# Editing a minibinder against an XRE family regulator

The target is an XRE family transcriptional regulator from Paenibacillus mucilaginosus.

Target sequence: MVGVKKAVIKKEVLLSEMKRKKVLSMKELASNTGISQSTLSLIMNGKRSPGSKVIGSMIAYFECSFERLFFYDTPLTKVNNK

Starting binder sequence: MSLKEIVKKLKKIHNKLINAEIELRDLAEALVGYDEGYAVRVAEIVDEIKNAEDELAFVIEKLEEKVKKLEQ

Backbone model:
């Protein structure tokens, strides 16, 4: 089950951390982190789960824990499987 | 080959990586019932592909900016 987990970003926490860092746009966040605006948009809209490199870049940039910005979602474990 | 055409080809490869990632993830999930250790190993490969997709997306975005500047 470990290898099939999907990280999900806490959108409201990300926006709060951006305000704290005075990052006013996703374009600015993209520039500061080296993550494309398209990747960030997909993650924010729930269309793409972040991989380990994106997670690491975000955690490093905001100087926070994984649990501050993300949680794991395992739908098969919660809904259908025992 | 022009920069614009190179970008178009990179986008096609990016789509192929996305599709391979999805298929490989499904296989990693199916593999859990047979060998959880190797299922985890395959899931790690899926993460590597996902990271490659995001790196390529960044490169494509920067090259698109350059194409626009050259077309001015």
């Amino acid at each position: 089950m470990v290898g099939v987990k999907k990280a999900v970003i806490k959108k409201e926490v990300l926006l709060s951390e951006m305000k704290r860092k005075k990052v006013l746009s996703m374009k600015e966040l993209a520039s500061n982190t080296g993550i494309s605006q398209s990747t960030l948009s997909l993650i924010m809209n729930g269309k793409r789960s972040p991989g380990s490199k994106v997670i690491g870049s975000m955690i490093a940039y905001f100087e926070c824990s994984f649990e501050r910005l993300f949680f794991y979602d395992t739908p098969l474990t919660k809904v259908n499987n025992k | 080959m022009s920069l614009k055409e190179i970008v178009k080809k990179l986008k096609k490869i990016h789509n192929k990586l996305i599709n391979a990632e999805i298929e490989l993830r499904d296989l990693a999930e199916a593999l859990v019932g047979y060998d959880e250790g190797y299922a985890v190993r395959v899931a790690e490969i899926v993460d590597e592909i996902k990271n490659a997709e995001d790196e390529l997306a960044f490169v494509i975005e920067k090259l698109e900016e350059k194409v626009k500047k050259l077309e001015q």

Every structure and effect described here is computed, with nothing measured in a lab.

## N51Q

What happens when Asn51, on the binder's second helix, grows by one methylene?

Prediction: Predicted affinity falls sharply. Asn51 hydrogen-bonds to the target's Ser52 side chain and the backbone of Ser52 and Lys53, whereas the variant cannot be placed reliably. Those bonds probably depend on the amide's exact reach.

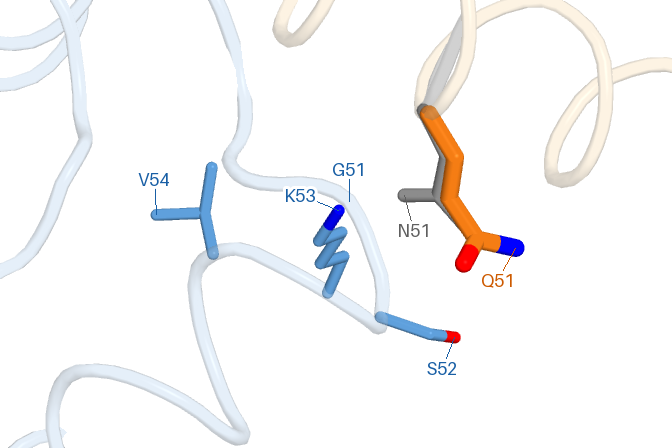
N51Q beside target Ser52 and Lys53, with the old side chain gray, the new one orange and target residues blue. Only one of the repeated predictions is pictured each time, with dashes for its possible hydrogen bonds; the description keeps to bonds found in a majority of the models.

## E61D

Can a shorter acid replace Glu61, farther along that helix?

Prediction: The edit is expected to hurt. Asp61 keeps the hydrogen bond to the target's Gln37 backbone but stops packing against Ser36 and Gln37, suggesting that glutamate's extra carbon supplies useful contact.

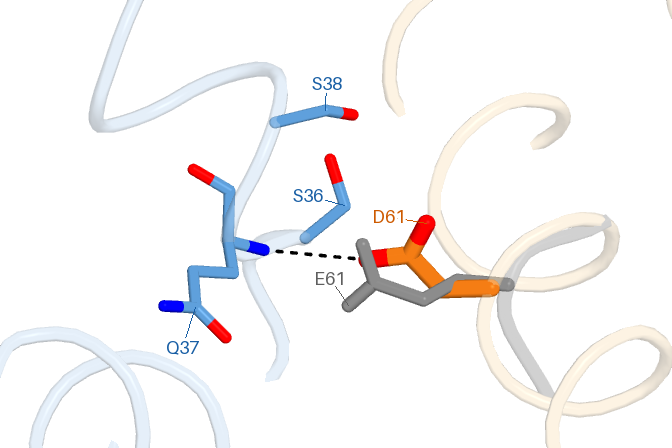
E61D with target Ser36, Gln37 and Ser38.

## E29F

How does an aromatic ring fare in place of Glu29, on the binder's first helix?

Prediction: It is predicted to be severely damaging. Glu29 rests against target Val4, which might seem to invite a hydrophobic partner, yet no dependable complex emerges. The ring may be too bulky, or the charge may matter.

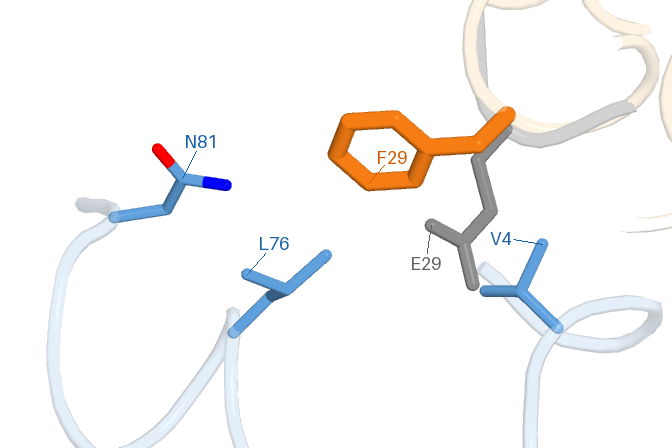
E29F overlaid on the parent's pose, near target Val4, Leu76 and Asn81.

## N51T/E53I/F58Y

What if the second helix takes two branched residues and a tyrosine?

Prediction: Modelled affinity drops steeply. Thr51 still touches target Lys53 but loses asparagine's hydrogen bonds. Ile53 lies against target Arg48 without the former salt bridge, and Tyr58 loses contact with target Ile35. Any of these losses could contribute.

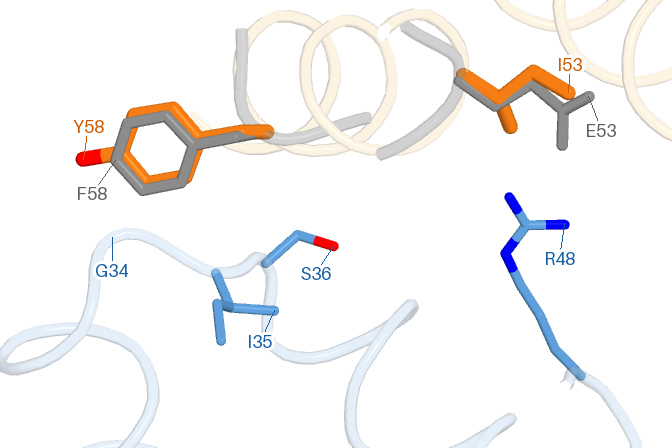
F58Y and E53I with target Gly34, Ile35, Ser36 and Arg48.

## E53D/D54Y/F58Q

Does it pay to shorten binder residue 53, make 54 aromatic and make 58 polar?

Prediction: The combination is expected to hurt badly. In the parent sequence, both acids form salt bridges with target Arg48, and Phe58 covers target Gly34 through Ser36. The variant has no trustworthy placement, so the blame cannot be divided.

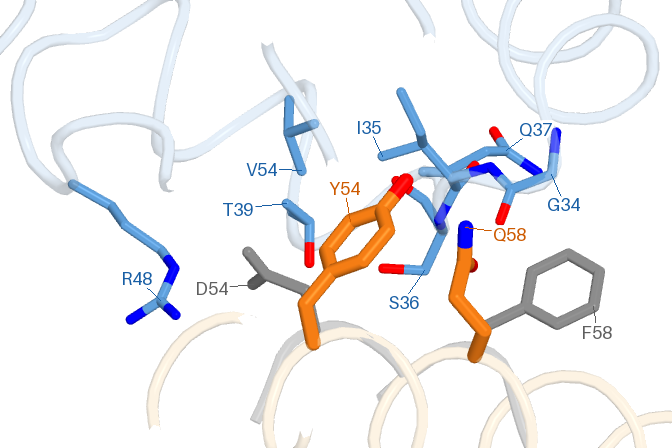
D54Y and F58Q overlaid on the parent's pose, near target Ile35, Thr39 and Arg48.

## A57S/F58W

What comes of adding a hydroxyl at binder position 57 and a larger ring next door?

Prediction: Predicted affinity rises, and this variant becomes the parent sequence. Ala57 only grazes the target, whereas Ser57 hydrogen-bonds to its Ser36 and Ser38. Trp58 keeps phenylalanine's contacts and also reaches target Ala30. A hydroxyl plausibly suits the serines and a broad ring the surface around target Gly34, though neither edit is tested alone.

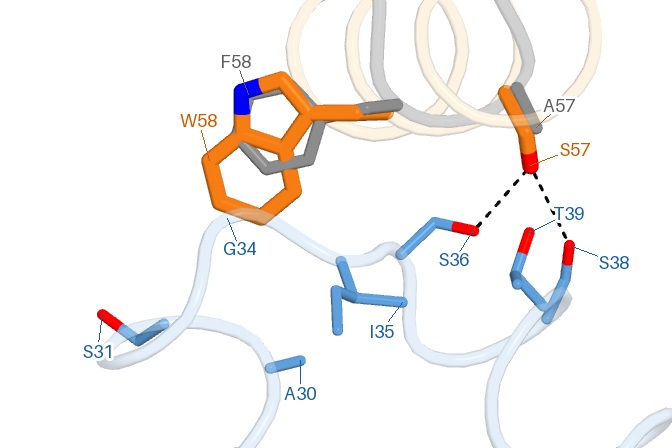
A57S and F58W with target Ala30, Gly34, Ile35, Ser36 and Ser38.

## D54Q

Can a longer, neutral amide stand in for Asp54 on the binder's second helix?

Prediction: In this parent sequence, the swap is predicted to be highly damaging. Asp54 pairs with target Arg48, hydrogen-bonds to Thr39 and packs against Thr39 and Val54. With glutamine the binding mode becomes uncertain, perhaps because an acid is removed where binder Lys50 sits close to the equally positive target Arg48.

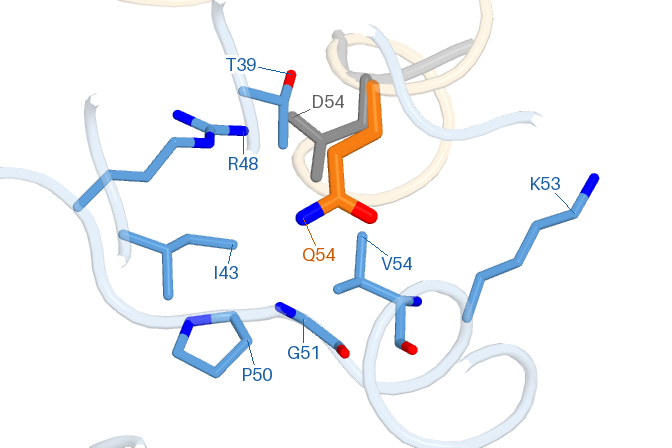
D54Q overlaid on the parent's pose, near target Thr39, Arg48 and Val54.

## I18M/K50L/D54Q

What if that glutamine comes with methionine on the first helix and leucine on the second?

Prediction: Together they are predicted to be advantageous, and all three are carried forward. Gln54 trades the salt bridge for hydrogen bonds to the target backbone at Ser49 and Gly51. Met18 reaches target Arg48, where isoleucine had no lasting contact. Leu50 gives up lysine's hydrogen bonds but stays against target Gly51 and removes a positive charge near Arg48.

Relieving that repulsion may make the acid dispensable, although Met18 could also be responsible. An edit's value can depend on its company.

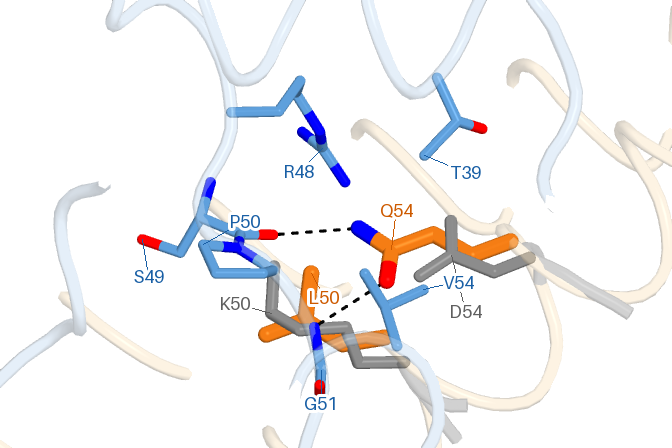
D54Q and K50L with target Thr39, Arg48, Ser49 and Gly51.

## E21L

Is leucine a useful replacement for Glu21 on the binder's first helix?

Prediction: Computed affinity falls a long way. Glu21 forms a salt bridge with target Arg48, which leucine cannot do, and the variant finds no convincing position. The arginine apparently still needs this countercharge.

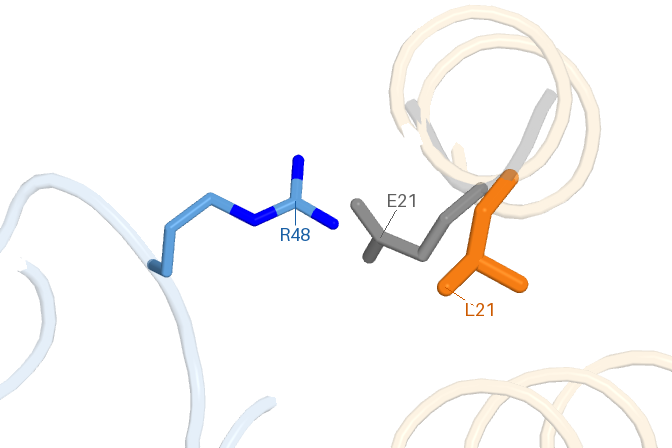
E21L overlaid on the parent's pose, beside target Arg48.

## A28P

What does proline do in place of Ala28, late in the binder's first helix?

Prediction: It is expected to help, and it joins the parent sequence. Pro28 packs against target Val4, which alanine only brushes. Binder Arg25 gains a backbone hydrogen bond with target Lys6, while Met18 loses one with target Arg48. Proline often disrupts helices, but here its ring may add nonpolar contact or favorably adjust the backbone.

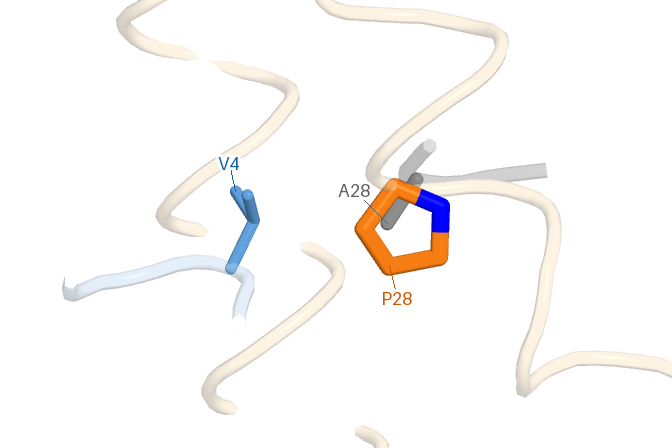
A28P with target Val4.

## I22E/A43N/Q54V

How does the binder respond to an acid at 22, an amide at 43 and valine at 54?

Prediction: Predicted affinity plunges, and no reliable complex is found. In the parent sequence, Ile22 skims target Arg48 and Ala43 sits against target Val4. Valine cannot reproduce Gln54's hydrogen bonds to the target backbone, a plausible cost, although the other edits may also matter.

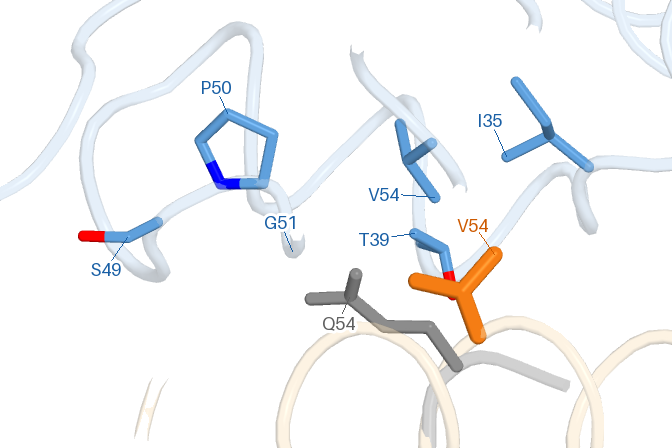
Q54V overlaid on the parent's pose, near target Thr39, Ser49 and Gly51.

## N51E

Would glutamate suit binder position 51?

Prediction: It is predicted to be strongly damaging. Glu51 retains the hydrogen bonds to target Ser52 and Lys53, so local contacts explain little. Farther away, binder Arg25 loses its bond to target Lys6 and Pro28 leaves target Val4, hinting that the longer side chain shifts the binder.

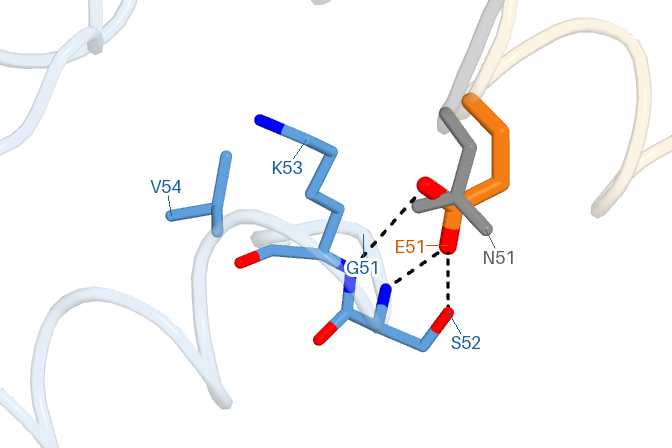
N51E with target Gly51, Ser52 and Lys53.

## Q54Y/E61Q

What follows from tyrosine at 54 and a neutral amide at 61 on the second helix?

Prediction: The pair is expected to hurt greatly, leaving the binder's placement unresolved. Both parent residues hydrogen-bond to the target backbone, Gln54 at Ser49 and Gly51, and Glu61 at Gln37. Tyrosine may be too large for glutamine's space, but its effect is not isolated.

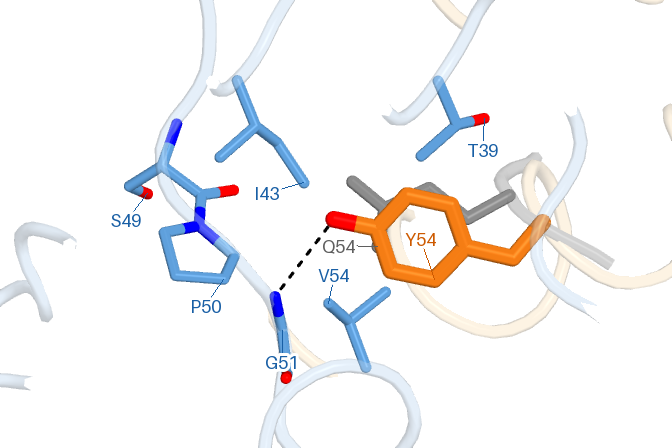
Q54Y with target Thr39, Ser49, Pro50 and Gly51.

## E29Y/L50K/W58N

What if the binder takes tyrosine at 29, lysine again at 50 and asparagine at 58?

Prediction: Modelled affinity falls drastically, with no credible arrangement to inspect. Glu29 contacts the target only lightly in the parent sequence, but Trp58 covers target Ala30 and Gly34 through Ser36. Losing that ring could be costly, as could restoring the Lys50 and Gln54 pairing that fared poorly earlier.

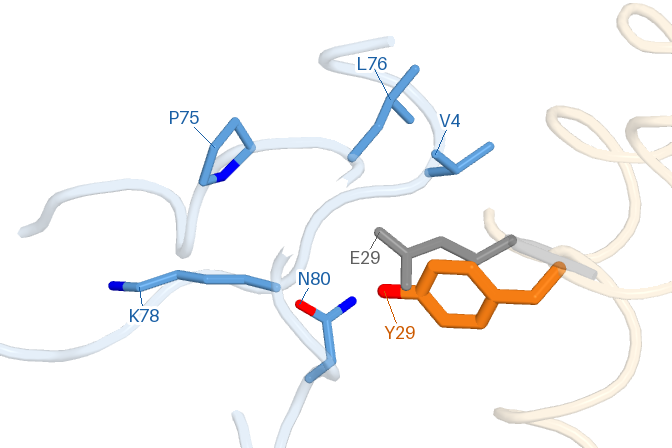
E29Y overlaid on the parent's pose, near target Val4, Pro75, Leu76 and Lys78.

## E36V/N51D/E61D

How do a valine and two aspartates fare along the second helix?

Prediction: The set is predicted to be very damaging. Val36 loses glutamate's packing against target Met1, and Asp61 scarcely reaches target Ser36 and Gln37. Asp51 keeps its bonds to the target backbone but loses the one to the Ser52 side chain. Several modest losses may add up.

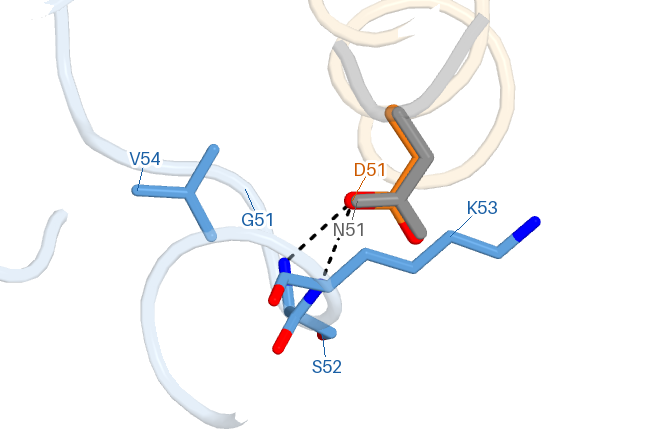
N51D with target Gly51, Ser52 and Lys53.

## M18W/D26S

What about tryptophan at 18 and serine at 26 on the first helix?

Prediction: The edits are predicted to be tolerated, with no clear gain, so the parent sequence stays. Trp18 touches target Leu42 as well as Arg48, while binder position 26 makes no consistent contact either way. Losses elsewhere, including binder Arg25's bond to target Lys6, may offset the added packing.

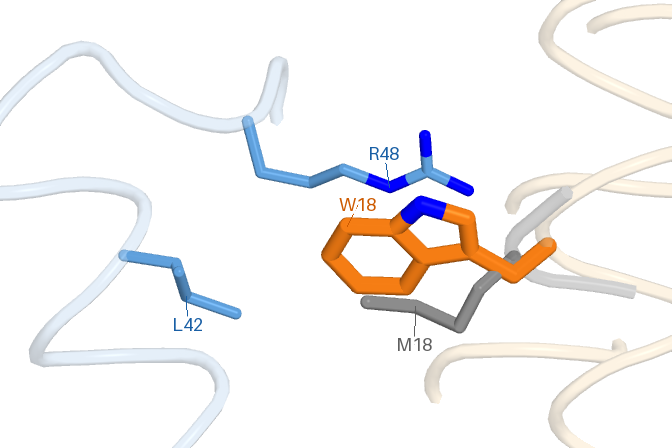
M18W with target Leu42 and Arg48.

## The design carrying I18M/A28P/K50L/D54Q/A57S/F58W

The best design overall is the parent sequence established by A28P, with predicted affinity far above that of the starting binder.

Final sequence: MSLKEIVKKLKKIHNKLMNAEIELRDLPEALVGYDEGYAVRVAEIVDEILNAEQELSWVIEKLEEKVKKLEQ

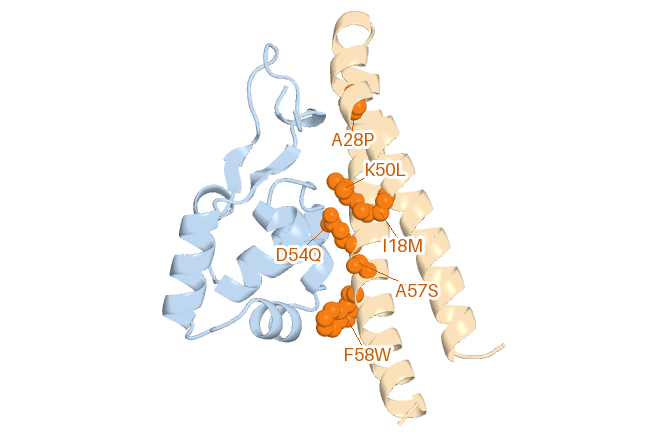
The whole final complex, with the target pale blue, the binder pale orange and side chains that differ from the start as orange spheres.

## What this target wants

The predictions favor precisely sized polar groups facing the target's Ser49 to Lys53 stretch. Binder Asp47, Asn51 and Gln54 supply these, and every variant replacing Asn51 fares much worse. Gln54 is favored only alongside Met18 and Leu50; with Ile18 and Lys50, aspartate is preferred. Around target Arg48, the favored arrangement combines the binder acids Glu21 and Glu53 with nonpolar packing from position 18.

Toward the target's Ala30 to Ser38 region, the predictions favor a small hydroxyl at binder position 57 together with a broad ring at 58, plus glutamate's reach at 61. Near target Val4, they favor compact nonpolar contact, notably from binder Pro28.

They argue against lengthening Asn51, shortening Glu61, replacing Glu21 with a hydrophobe or putting an aromatic ring at 29. Tyrosine or valine at 54 and polar amides at 58 also look best avoided, although that evidence comes only from combined edits.